# Side-chain changes in a minibinder against an Acinetobacter SnoaL-like protein

Target, a SnoaL-like domain-containing protein from Acinetobacter: MPTEIIGDSYLGKEILQQIQDWDQAVINKDIDQITDHCAEDVSMFDVSSQMNGIEEYKTEWYKFSPYFNENMMISRKDIKVYTSDDLAIVHCFSKVEHKALVGKIKMPWCRTTICMKKEDQNWRLIHQHISMPINLADGKAIVLKDEPKLKLLG

Starting minibinder, 64 residues: MTKKEKRKMYVEDIYIVALDITKNKNMTKKQIRSKVEKYVDSAFKNGLQGDIMGLIKQLKSKDN

The site on the target includes an aromatic patch (F64, Y67, F68), strand residues V96 to H98, and a nonpolar stretch (L101, I105, M107, P108). Target loops add the polar N69, E70 and N71, along with K140 and A141.

All structures and binding effects described here come from computational prediction, not from laboratory measurement. Each trial changes the best design so far, called the parent, and is compared with it.

## 1. K60A

K60A, in helix 3, gives a far better predicted binder and becomes the parent. The lysine lies against target K63, F64 and Y67 and hydrogen bonds to the K63 backbone. Alanine gives up that bond but still touches both rings, suggesting that a small nonpolar group fits the aromatic patch better than a long, charged one.

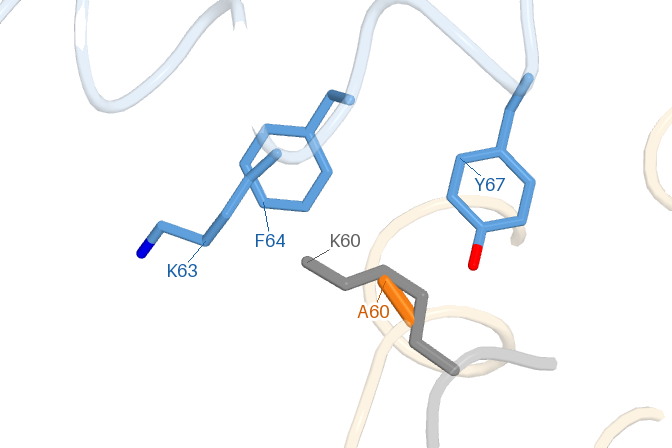
K60A beside target K63, F64 and Y67, with the old side chain gray, the new one orange and target residues blue. Throughout, dashed lines are the polar contacts of just the one model drawn; the text follows the consensus of the predictions, so the two can differ.

## 2. I52S/M53W

The helix 3 pair I52S/M53W scores far below the parent. Serine hydrogen bonds to the backbone of target V96 but loses isoleucine's contacts with E97 and M107. Tryptophan keeps methionine's contact with target F68 and adds F64. Lost nonpolar packing at 52 is a plausible cause, though the bulk at 53 may contribute.

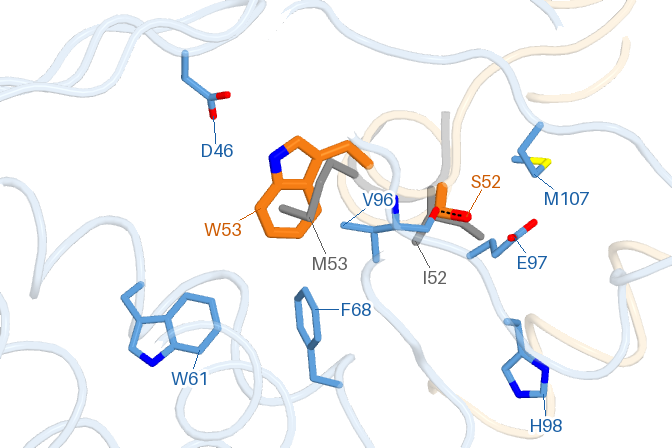
I52S/M53W with target F68, V96, E97, M107 and their neighbours.

## 3. V17D/D51F

V17D/D51F is predicted to be very harmful, and the variant cannot be placed reliably on the target. In the parent, V17 of helix 1 rests against target H98 and L101, while loop residue D51 only grazes target P108 and M132. Burying a charge at 17 could be costly, but the two changes are not tested separately.

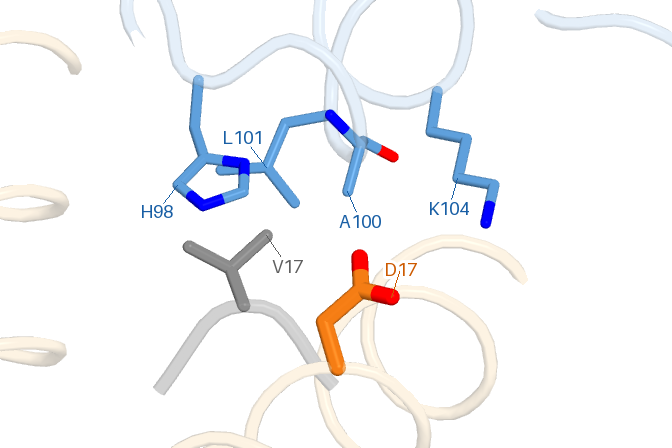
V17D near target H98, A100, L101 and K104.

## 4. D20E/I56V

For D20E/I56V, the predicted effect is strongly negative, and no dependable binding arrangement emerges. The parent's D20, in helix 1, hydrogen bonds to target N69, N71 and H98, and its I56, in helix 3, meets target F64, Y67 and F68. Both changes preserve chemistry, so exact side-chain length probably matters at one or both positions.

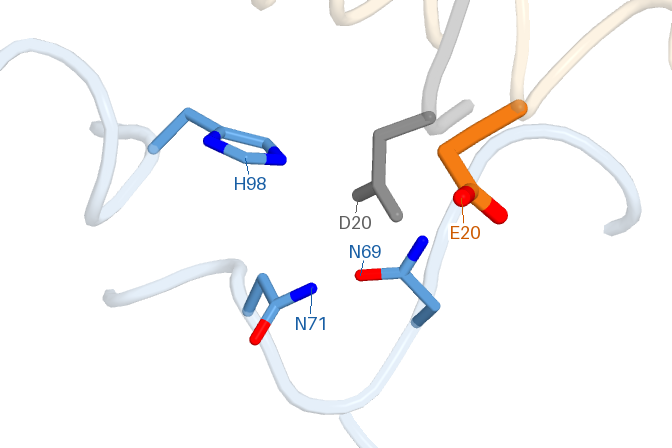
D20E, laid onto the parent's pose, with target N69, N71 and H98.

## 5. D13Y/I14W/Q49F

D13Y/I14W/Q49F scores about level with the parent and is not kept. In helix 1, tyrosine settles against target L101, K104 and I105, which aspartate only skims, and tryptophan extends position 14 from target I105 to L101 and M107. Loop position 49 stays peripheral, and binder I52 loses target M107. The broader aromatic coverage brings no net gain.

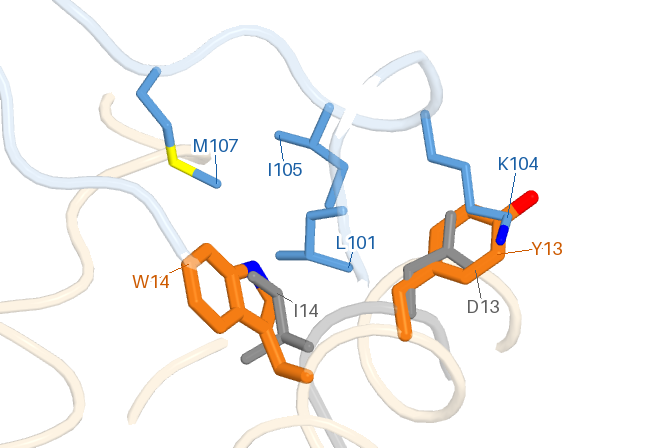
D13Y/I14W with target L101, K104, I105 and M107.

## 6. I14F/K25L

With I14F/K25L, the design is predicted to bind more tightly, and both changes carry forward. Phenylalanine keeps target I105 and also reaches L101 and M107. Leucine, in the loop after helix 1, offers target Y67 a nonpolar partner in place of lysine. Either could explain the gain, which comes although binder K45 loses its backbone hydrogen bond to target K140.

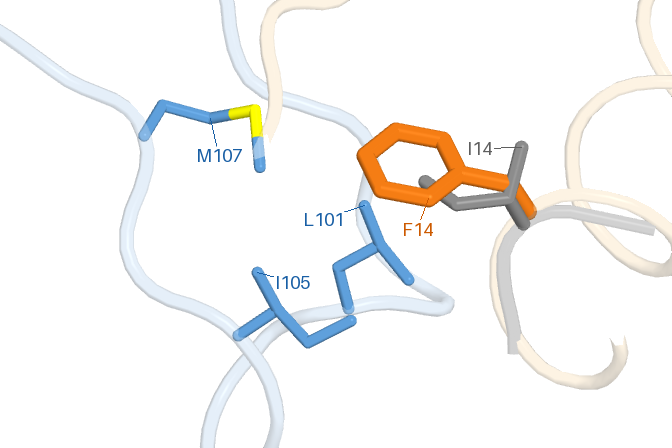
I14F with target L101, I105 and M107.

## 7. I21L/K57N/L59F

I21L/K57N/L59F is a poorer predicted binder. Position 21, in helix 1, shifts from target Y67 to M72 and H98. In helix 3, N57 lacks lysine's salt bridge to target D46 and hydrogen bond to S48, while F59 stays on target Y67 and adds a backbone hydrogen bond. Binder F14 also loses target M107, and binder N46 loses target A141. No single change can be blamed.

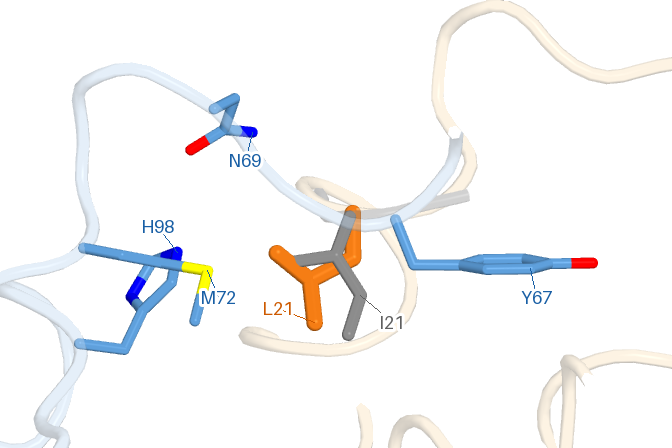
I21L among target Y67, N69, M72 and H98.

## 8. L48F/I52E/M53V

L48F/I52E/M53V is predicted to bind far more weakly. Loop position 48 moves from target A141 to P108 and M132, and valine at 53 keeps target V96 but loses F68. Glutamate at 52 gives up target V96 and hydrogen bonds to the H98 backbone. As in trial 2, a polar residue at 52 accompanies a large drop, which suggests that a hydrogen bond is a poor substitute for isoleucine's packing.

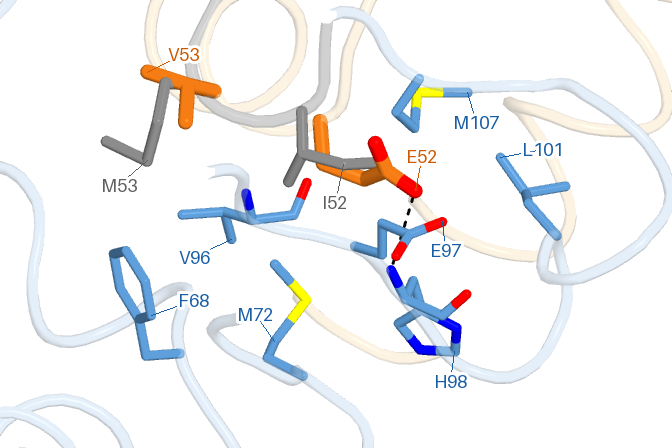
I52E/M53V with target F68, M72, V96, H98, M107 and nearby residues.

## 9. L25I/N46L

L25I/N46L is predicted to be harmless but no help, so the parent stays. Isoleucine keeps target Y67 and adds P66. Leucine at 46, in helix 2, preserves the hydrogen bond to target A141, which joins two backbones and so need not depend on the side chain.

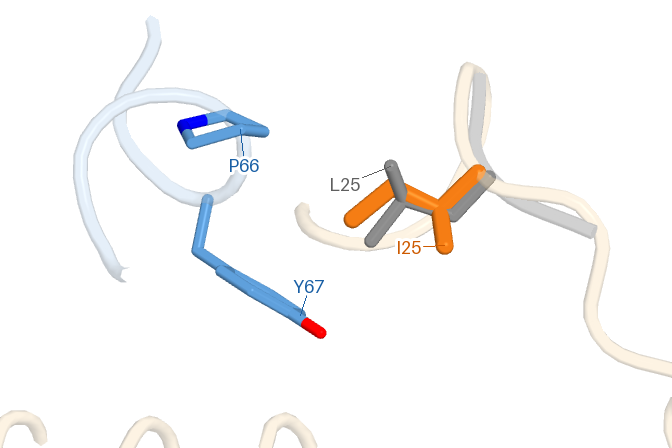
L25I beside target P66 and Y67.

## 10. F14L/N46D/K57N

The predicted effect of F14L/N46D/K57N is neutral, and the parent is retained. Leucine touches target L101 and I105 but falls short of M107. The binder's new aspartate trades the backbone bond with target A141 for a salt bridge to K140, and N57 again loses the links to target D46 and S48. Gains and losses may cancel, or each may be small.

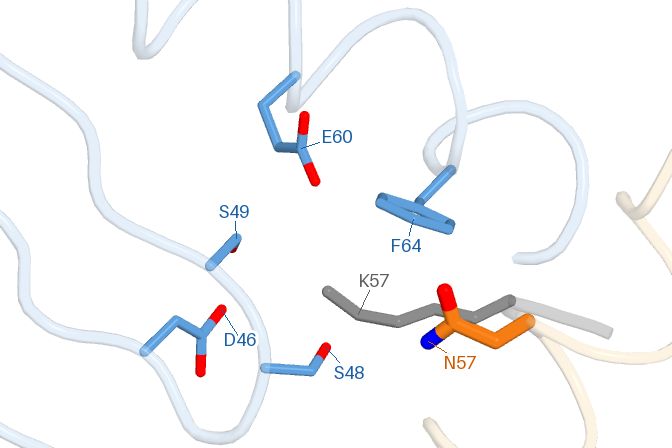
K57N near target D46, S48, S49, E60 and F64.

## 11. L59E

On its own, L59E makes a far poorer predicted binder. Glutamate still lies against target Y67, but a carboxylate probably suits that ring much less than leucine does. The effects also spread: binder N46, I52 and I56 lose contact with target A141, V96 and F68, respectively.

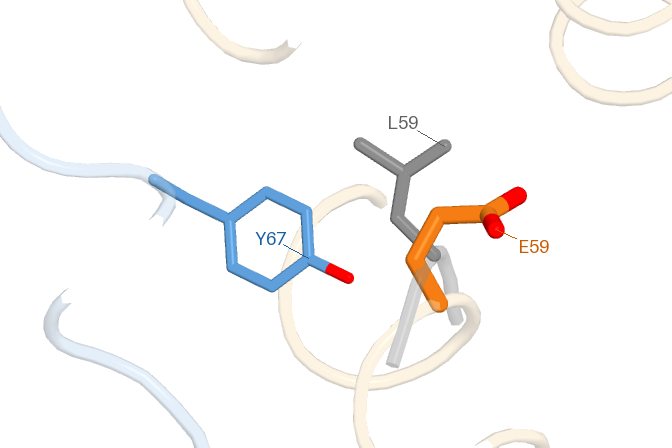
L59E beside target Y67.

## 12. N46Q/G50P/M53A

N46Q/G50P/M53A scores above the parent and replaces it. Glutamine keeps the backbone bond to target A141, proline remains at the fringe of target M107 and P108, and alanine gives up target F68 and V96. The new contacts come from the unchanged binder Q49, which hydrogen bonds to the backbone of target K106 and meets P108 and V143. Proline may stiffen this loop in a useful shape, although its effect is not isolated.

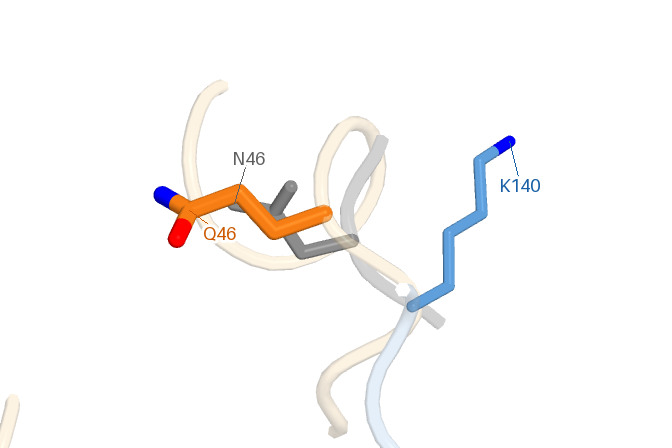
N46Q near target K140.

## 13. Y10F/D13N

Y10F/D13N leaves predicted binding about the same and is not adopted. In helix 1, position 10 still touches target I105, and position 13 still touches target L101 and I105. Neither the tyrosine hydroxyl nor the aspartate charge appears necessary against these nonpolar partners.

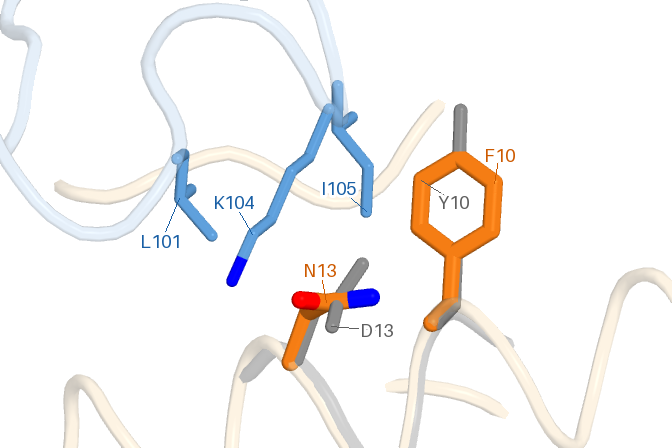
Y10F/D13N with target L101, K104 and I105.

## 14. K57E

The charge reversal K57E is predicted to be harmless, with no gain to carry forward. Glutamate loses the salt bridge to target D46 but keeps the hydrogen bond to S48 and the contact with F64. The salt bridge therefore seems to contribute little.

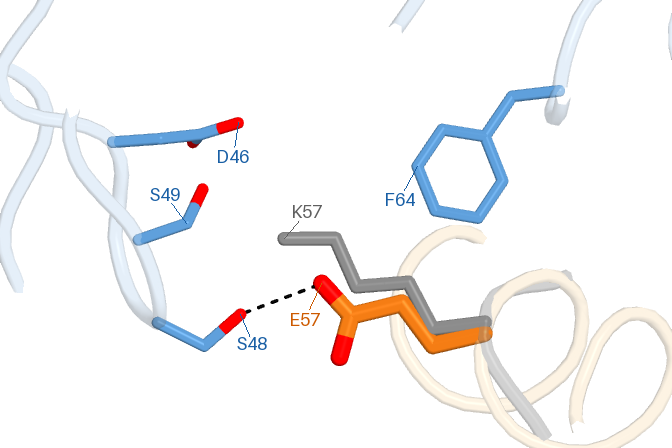
K57E with target D46, S48, S49 and F64.

## 15. N64S

N64S scores on a par with the parent, which is kept. Neither asparagine nor serine makes lasting contact with the target from this position at the binder's C terminus.

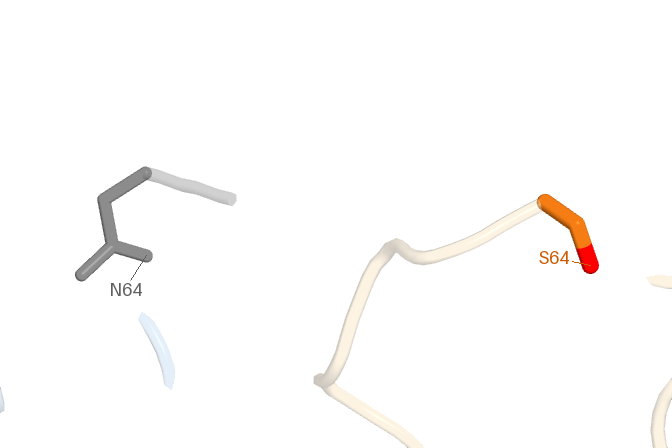
N64S, with the parent laid onto the new pose and no target residue close enough to draw.

## 16. Q46R

Q46R has essentially no predicted effect and is not retained. Arginine makes the same backbone bond to target A141 as asparagine, leucine and glutamine, consistent with a tolerant position.

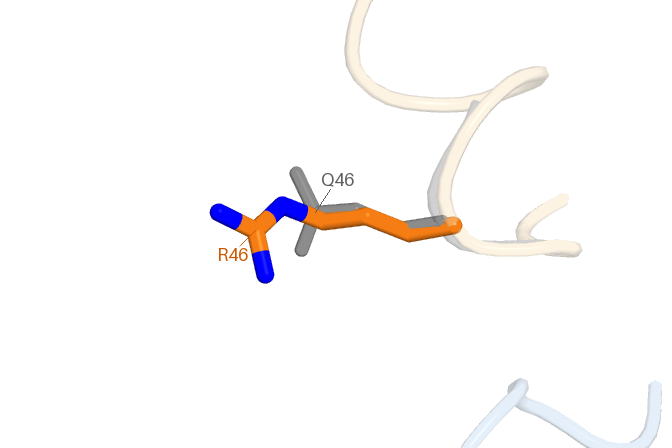
Q46R, with no target residue near enough to be shown.

## The final design and what the predictions favor

The best design comes from trial 12, carries I14F/K25L/N46Q/G50P/M53A/K60A, and is a far better predicted binder than the start, with a confidently modelled interface.

Final sequence: MTKKEKRKMYVEDFYIVALDITKNLNMTKKQIRSKVEKYVDSAFKQGLQPDIAGLIKQLASKDN

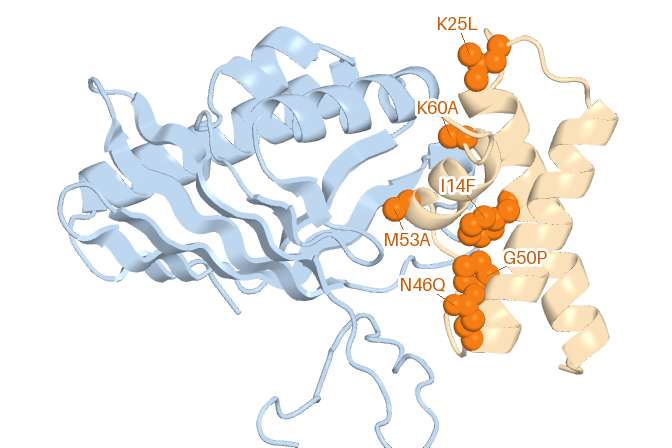
The final complex, with the target pale blue, the binder pale orange and side chains that differ from the start as orange spheres.

The predictions favor nonpolar side chains around the target's aromatic patch, supplied by binder L25, I56, L59 and a small A60. The evidence is clearest at 59 and 60, where single changes show a charged residue faring far worse. Binder I52 covers target V96 to H98 and M107, while binder F14 and V17 meet the surface around target L101. Binder D20 provides the main polar network, with target N69, N71 and H98, and the binder loop containing Q49 and P50 reaches target K106 and P108.

Binder positions 10, 13, 46, 57 and 64 tolerate several kinds of change, and position 14 accepts several hydrophobic side chains. Beyond charge at 59 and 60, the predictions argue against polar residues at 52, an acid at 17, and altered length at 20 or 56, although these warnings rest on combined changes.